This site on N-acetylglucosaminylphosphatidylinositol deacetylase poses a mixed chemical problem. An exposed strand edge offers backbone hydrogen bonds, but the helices beside it intersperse positive and negative charges with small nonpolar patches, and a binder has to compensate for any water it strips from those polar groups. All structures and binding outcomes here were computed, not measured.

The target sequence: MQLDILGVGAHPDDIELGCGATIAKEVHFGKKVGILDLTRGELGTRGTPEIRLREAKNAGEVLGISLRAQLNLRDGFFINDQDSQLEVVKVLRKYRPKIVLCNAVRDRHIDHGKGAKLVSDACFLSGLRKIDTGQEVWRPKQVYHYIQWQDMIPDFVVDVSGFLETKINAILAYKSQFYDPNSKEPETPISSKNFVESVSHRARNLGRIIGVESGEGYVATRYPAVDRISDLI

The starting minibinder, 84 residues long: MGLPYPGETKDEWEDRIQRELERNLGEEIRSVEILKFEDEPDNGKILIFEVVFPDPDDPDKDIVYRYTFRYRNDELILIIQERL

A model of the two together, with the target as the first chain:
């Protein structure tokens, strides 16, 4: 299987929160999208790794993704070392995505910046012939970073009008992590109704800024190439 | 989830894996079939199953997945879910 887009998140739900509407839109237009979770989210206050696996599968079905892969890097403790990089490289070479979407370069959770750097380094290394994984080399054309807890000024905004509801439904498939009025588990910064509503508010505000209903913002570390100026509307 | 118990047939093992997956996923599964079983370095193993689900939108159709597990520390851990 070859992908058009690979979304990478440090924890299950990072992708749904950061770029779920972008993914739903790309799938609607016939693109093959996969998700790679770097950890299983096993340090999360709510839920269990088994519950999160079920929730991640359900979220993936809502988005219409073609595959979900999970590494076993340690939640909270993984580091950007050779072994971790090679695990990501093997996924990149196996599925050969043209675009990688990954964690915010800076955020509240310490794993988000670490994940962003790990994935970016792996994307570069994946193109190097002397890095032997028994696979043909592959370097994604671009790596983009979605926005997470901390607001950031995006370098560009994707019009996701008509896909915000699908994003929210995918997020709410993680019943153990997000707003659930029937939950008996401890409150967390992301378990409130206000947090879930804030996801929609950000998308609508980014939409307003670019003149559409809803948007998702991205940070680029390299200029995106554009074939013709008329492709930028 | 784990490898076959001593004396467990392939069919019995596949049925047990199916019931454990149904419990873990909260979904009905029509069938589970082992496709590949190979060793990895450091005494690990890779197991690949075909997992067939009923299509919730069409009872005459199936949704087919390829599930890849890694066996280590006496446990099968799901590492890849690929929709075919």
């Amino acid at each position: 299987m070859q992908l058009d887009i690979l979304g990478v998140g440090a924890h299950p739900d990072d992708i749904e929160l950061g770029c779920g509407a972008t993914i739903a839109k790309e799938v609607h237009f016939g693109k093959k999208v996969g998700i790679l979770d770097l950890t299983r989210g096993e340090l999360g206050t709510r839920g269990t790794p088994e519950i999160r696996l079920r929730e991640a599968k359900n979220a993936g079905e809502v988005l219409g993704i073609s595959l979900r892969a999970q590494l076993n890097l340690r939640d909270g403790f993984f580091i950007n070392d050779q072994d971790s990089q090679l695990e990501v490289v093997k996924v990149l070479r196996k599925y050969r995505p043209k675009i990688v979407l990954c964690n915010a370069v800076r955020d509240r959770h310490i794993d988000h910046g670490k994940g962003a750097k790990l994935v970016s380094d792996a994307c570069f290394l994946s193109g190097l012939r002397k890095i032997d994984t028994g696979q043909e080399v592959w370097r994604p054309k671009q790596v983009y970073h979605y926005i997470q807890w901390q607001d950031m000024i995006p370098d560009f905004v994707v019009d996701v009008s008509g896909f915000l509801e699908t994003k929210i439904n995918a997020i709410l498939a993680y019943k153990s992590q997000f707003y659930d009025p029937n939950s008996k588990e401890p409150e967390t910064p992301i378990s409130s109704k206000n947090f879930v509503e804030s996801v929609s508010h950000r998308a609508r505000n980014l939409g307003r800024i670019i003149g559409v209903e809803s948007g998702e913002g991205y940070v680029a570390t390299r200029y995106p190439a554009v074939d013709r100026i008329s492709d930028l509307i | 989830m784990g490898l076959p118990y001593p004396g467990e047939t392939k069919d019995e093992w596949e049925d047990r894996i199916q019931r454990e997956l149904e419990r873990n996923l909260g979904e009905e599964i029509r069938s589970v079939e082992i496709l590949k079983f190979e060793d990895e370095p450091d005494n690990g193993k890779i197991l690949i199953f075909e997992v067939v689900f009923p299509d919730p939108d069409d009872p005459d159709k199936d949704i087919v997945y390829r599930y890849t597990f890694r066996y280590r520390n006496d446990e099968l851990i799901l590492i890849i879910q690929e929709r075919l």

In the starting model, the binder's fourth strand ran along that edge, with Ile79, Gln81 and Arg83 paired to the backbone of target Gln70, Arg68 and Ser66. Binder Leu25, Glu27, Phe53 and Tyr65 gathered around target Lys57 on the adjacent helix.

## Variant 1: positions 53, 65 and 67

Changing Phe53 to Gln, Tyr65 to Pro and Tyr67 to Gln left predicted affinity about level. The aromatic contacts with target Lys57 and the hydrogen bond to Glu61 disappeared. Binder Arg72 gained a salt bridge to target Glu87, possibly compensating, and the starting design remained the current lead.

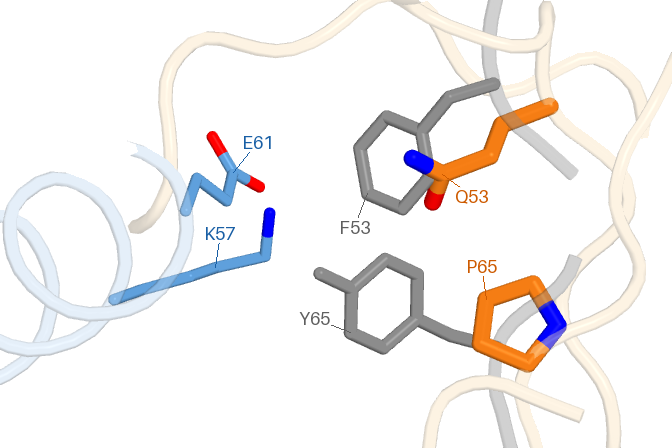
Tyr65 to Pro and Phe53 to Gln near target Lys57 and Glu61, with old side chains gray, new ones orange and target residues blue. Only one of the repeated predictions is pictured each time, with dashes for its possible hydrogen bonds; the text follows the consensus of the predictions, so the two can differ.

## Variant 2: position 26

Gly26 to Glu ranked about the same and was not kept. The loop glycine had only grazed target Arg54, whereas glutamate lay against it and formed a salt bridge. An exposed ion pair may do little more than repay its cost in lost hydration.

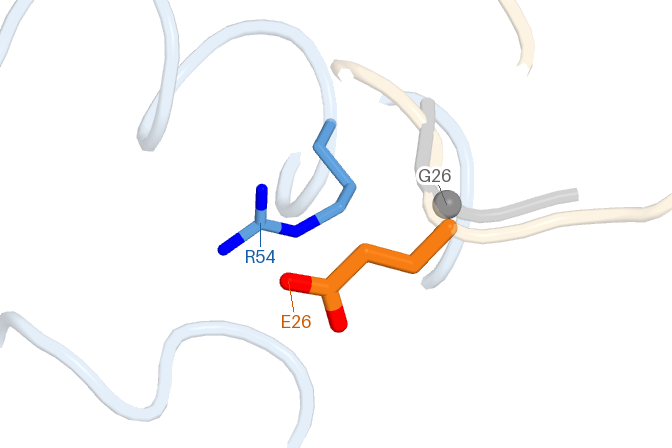
Gly26 to Glu beside target Arg54.

## Variant 3: positions 79 and 80

With Ile79 to Ala and Ile80 to Leu, predicted affinity fell. Ala79 kept the backbone bond to target Gln70, and Leu80 reached Leu67 as well as Ala69, so these contacts do not explain the decline. Isoleucine's branched side chain favors an extended backbone, and losing both may have loosened the strand.

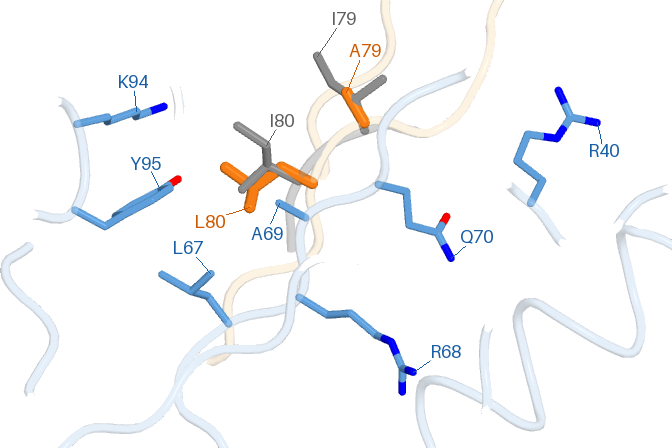
Ile79 to Ala and Ile80 to Leu along target Leu67 through Gln70.

## Variant 4: positions 67, 79 and 80

Tyr67 to Phe, Ile79 to Gln and Ile80 to Asp ranked far worse. The binder could no longer be placed reliably, leaving no contacts to compare. Putting a carboxylate where isoleucine had covered target Ala69 is a plausible cause, although that change was not isolated.

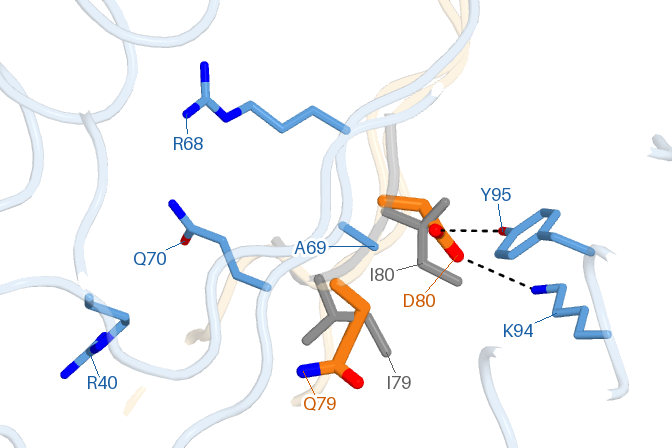
Ile79 to Gln and Ile80 to Asp, with target Ala69, Gln70 and Tyr95.

## Variant 5: positions 24 and 81

Asn24 to Glu with Gln81 to Tyr lowered predicted affinity. Glu24 found no lasting partner. Tyr81 preserved the strand pairing and leaned on target Lys57 and Arg68, but binder Leu25, Glu27 and Phe53 all lost Lys57, suggesting that the ring crowded them away.

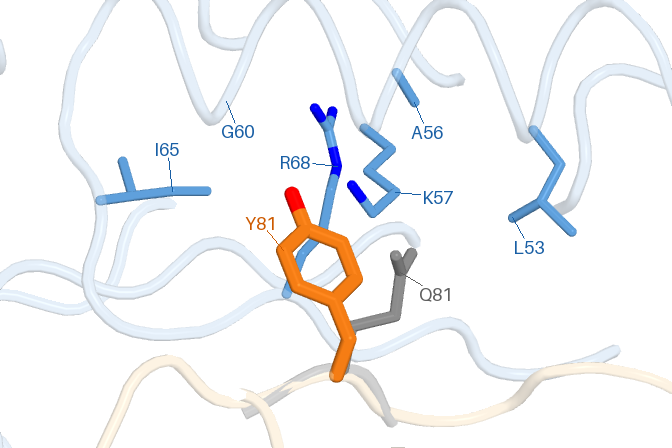
Gln81 to Tyr near target Lys57 and Arg68.

## Variant 6: position 24

Asn24 to Tyr made no real difference to the ranking. From the binder's first helix, the ring settled against target Glu50 and Leu53, where asparagine had hardly reached the surface. Binder Leu25 and Leu78 lost their contacts with target Lys57 and Leu53, so this looked like an even trade.

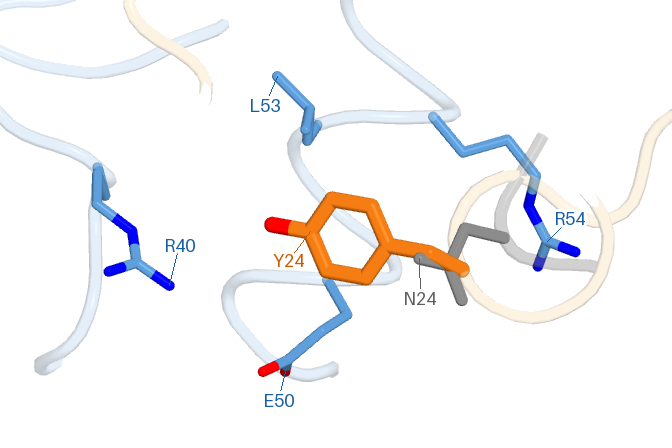
Asn24 to Tyr beside target Glu50, Leu53 and Arg54.

## Variant 7: position 23

Arg23 to Leu ranked worse. Arginine had only brushed target Arg54, and leucine made no persistent contact, so the interface offers little explanation. A charged residue may simply suit this part of the binder's helix better.

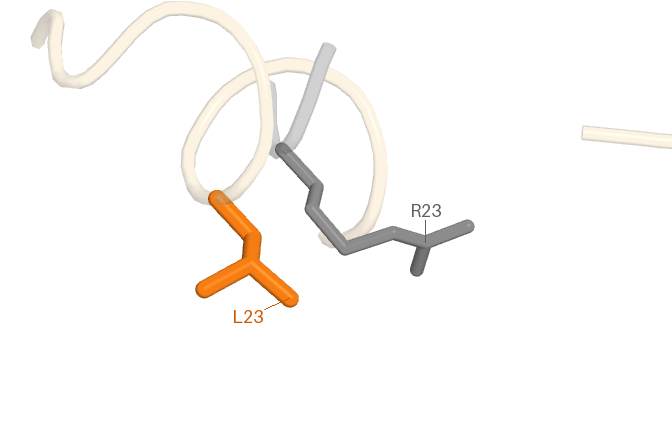
Arg23 to Leu, with no target residue near enough to draw.

## Variant 8: positions 24, 27 and 83

Predicted affinity dropped with Asn24 to Met, Glu27 to Trp and Arg83 to His. The binder docked differently, with Trp27 against target Arg54 and the His83 backbone paired to Arg68 instead of Ser66. The lost salt bridges to target Lys57 and Glu61 may have helped set the original pose.

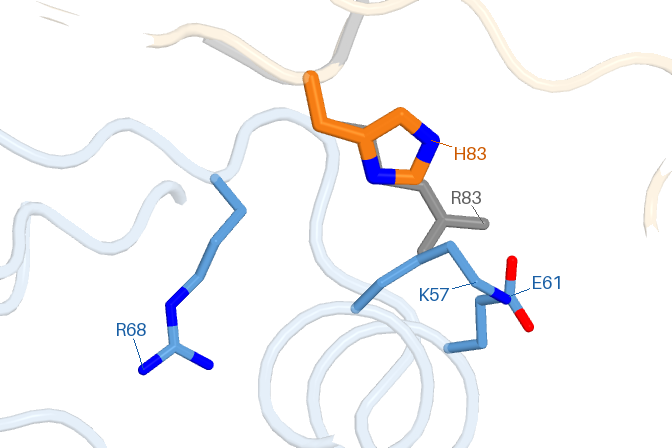
Arg83 to His near target Lys57, Glu61 and Arg68, with the old binder overlaid on the new pose.

## Variant 9: positions 67 and 78

Tyr67 to Glu with Leu78 to Met raised predicted affinity and became the current lead. Leu78 had contacted target Arg40 and Leu53, whereas Met78 lay against Leu71, and binder Ile77 gained a backbone bond to target Asn72. Glu67 had no stable partner. The longer strand pairing probably helped, though neither change can take sole credit.

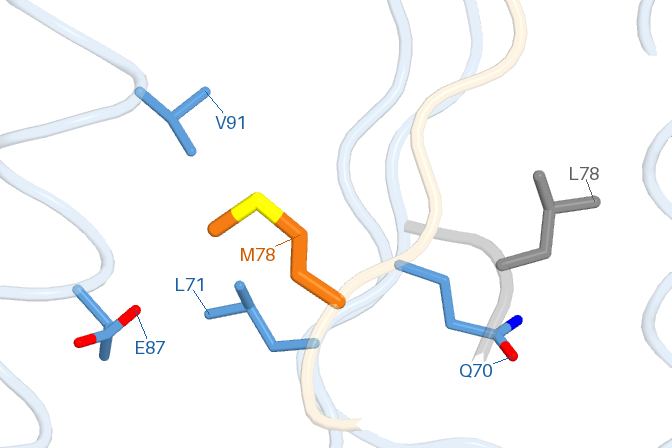
Leu78 to Met near target Gln70, Leu71 and Val91, with the old binder overlaid on the new pose.

## Variant 10: position 78

Met78 to Ala ranked better again and was carried forward. Alanine only skimmed target Gln70 and Leu71, but binder Ile80 now reached target Tyr95. A smaller side chain presumably let the strand settle closer to that helix, which would outweigh methionine's own contact.

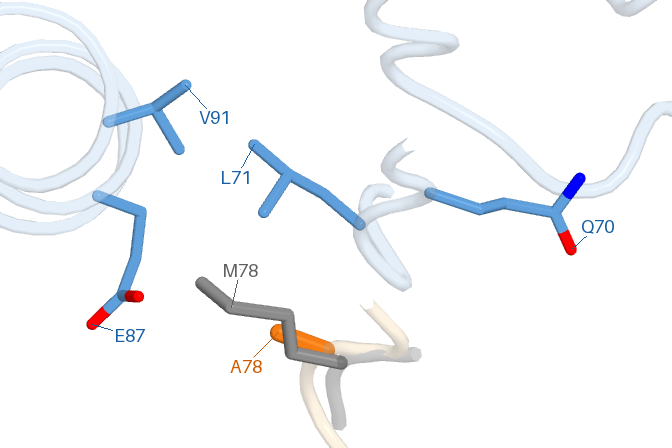
Met78 to Ala facing target Gln70, Leu71, Glu87 and Val91.

## Variant 11: positions 65 and 79

Tyr65 to Arg and Ile79 to Tyr together ranked worse than the current lead. Tyr79 kept its backbone bond and added contact with target Leu53. Arg65 lost the hydrogen bond to target Glu61 and scarcely met Lys57, which binder Phe53 also released. A positive side chain may be a poor substitute for a ring beside that lysine.

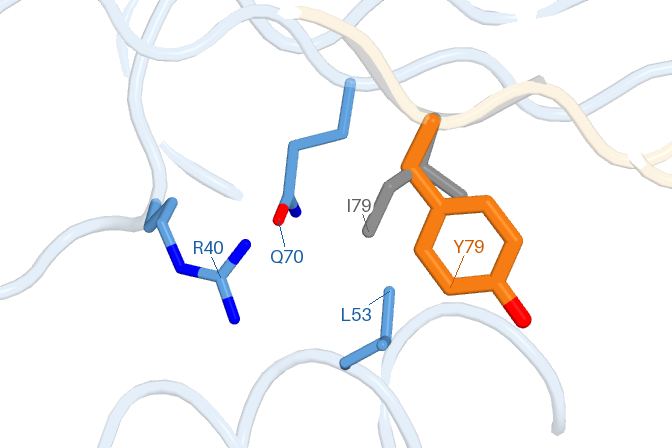
Ile79 to Tyr among target Arg40, Leu53 and Gln70.

## Variant 12: positions 82 and 83

Predicted affinity fell sharply with Glu82 to Phe and Arg83 to Tyr. Tyr83 spread across the target's helix and strand, but position 82 lost its hydrogen bond to target Tyr95. Binder Glu27 and Phe53 also let go of target Lys57, and Tyr65 lost its bond to Glu61. The rings apparently displaced more valuable interactions than they supplied.

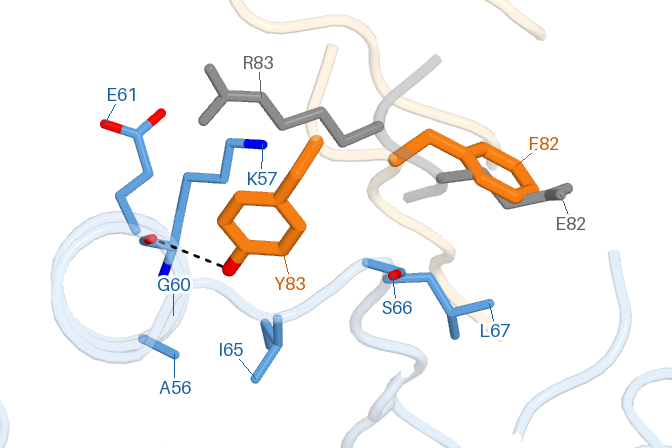
Glu82 to Phe and Arg83 to Tyr near target Lys57, Glu61, Ser66 and Leu67.

## Variant 13: position 24

Asn24 to Trp left the ranking essentially unchanged and was set aside. In place of asparagine's marginal contact, tryptophan covered target Glu50 and Leu53 and hydrogen bonded to the Glu50 backbone. As with tyrosine, extra surface here seemed to count for little.

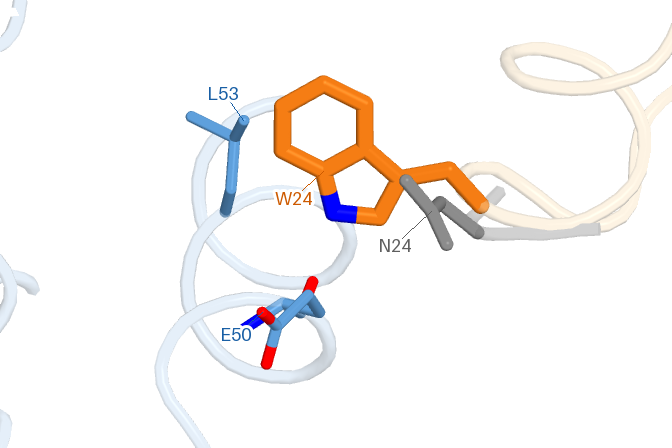
Asn24 to Trp against target Glu50 and Leu53.

## Variant 14: positions 25 and 77

Leu25 to Tyr with Ile77 to His reduced predicted affinity. Position 25 shifted from target Arg54 to Lys57. His77 retained the backbone bond to target Asn72 without isoleucine's packing, and binder Ile80 lost target Tyr95, which suggests a less snugly seated strand.

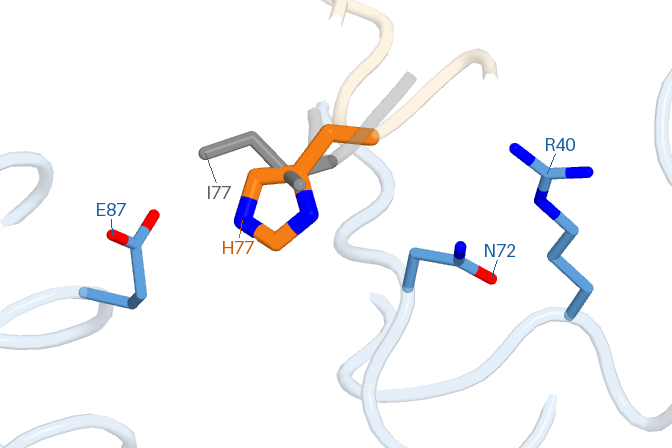
Ile77 to His near target Arg40, Asn72 and Glu87.

## Variant 15: positions 77 and 82

Ile77 to Asp and Glu82 to Trp ranked far worse. Asp77 gave up the backbone pairing with target Asn72, and Trp82 rested on Leu67 without the bond to Tyr95. Binder Ile80 left target Ala69, and binder Arg70 lost its salt bridge to target Glu87. Both ends of the strand were disturbed, so either change could be responsible.

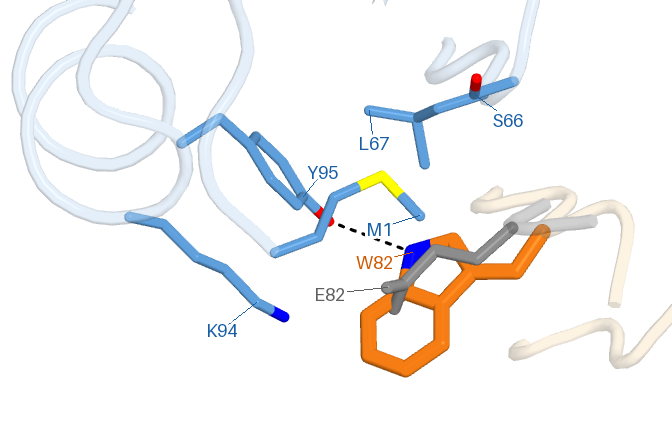
Glu82 to Trp near target Leu67, Lys94 and Tyr95.

## Variant 16: positions 26, 67 and 76

Predicted affinity rose with Gly26 to Glu, Glu67 to Tyr and Leu76 to Arg, making this the current lead. Glu26 formed its salt bridge to target Arg54, and the restored Tyr67 lightly met Lys57. The backbone bond from position 76 moved from target Asn72 to Arg40, despite bringing like charges together. Glu26 alone had been neutral in the starting design, so the gain may depend on the other changes or the reseated strand.

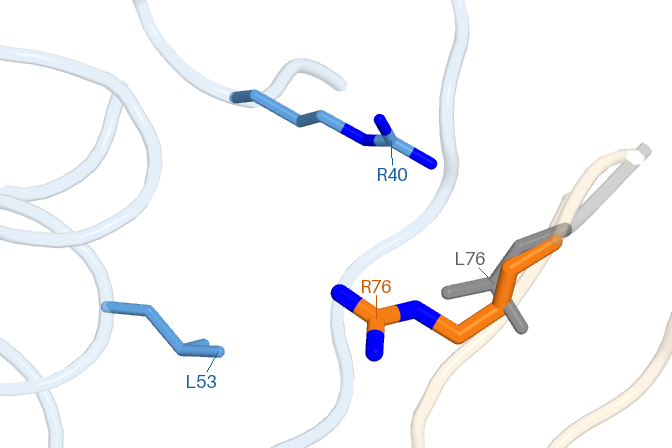
Leu76 to Arg beside target Arg40 and Leu53.

## What the target wants

The last variant was the best overall and ranked far better than the start. Its net changes were Gly26 to Glu, Leu76 to Arg and Leu78 to Ala.

The final sequence: MGLPYPGETKDEWEDRIQRELERNLEEEIRSVEILKFEDEPDNGKILIFEVVFPDPDDPDKDIVYRYTFRYRNDERIAIIQERL

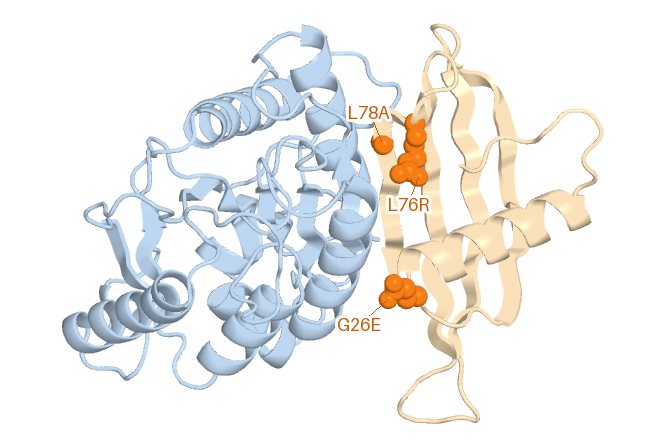
The final complex, with the target pale blue, the binder pale orange and side chains that differ from the start as orange spheres.

The predictions favor a binder strand whose positions 77, 79, 81 and 83 pair with the backbone of target Asn72, Gln70, Arg68 and Ser66. They favor isoleucine at 77, 79 and 80, a small residue at 78, and glutamate at 82 to hydrogen bond with target Tyr95. Beside the strand, the best model surrounded target Lys57 with Leu25, Phe53 and Tyr65, matched target Arg54 and Lys57 with glutamates at 26 and 27, and offered arginines at 70 and 72 to target Glu87. The aromatic contacts may be dispensable, since one variant lost them without penalty.

The predictions argue against aspartate at 77 or 80 and large rings at 81 through 83, although these were tried only alongside other changes, and against leucine at 23. Rings at 24 brought no benefit. Overall, a long, closely seated strand appeared to matter more than added side chain bulk.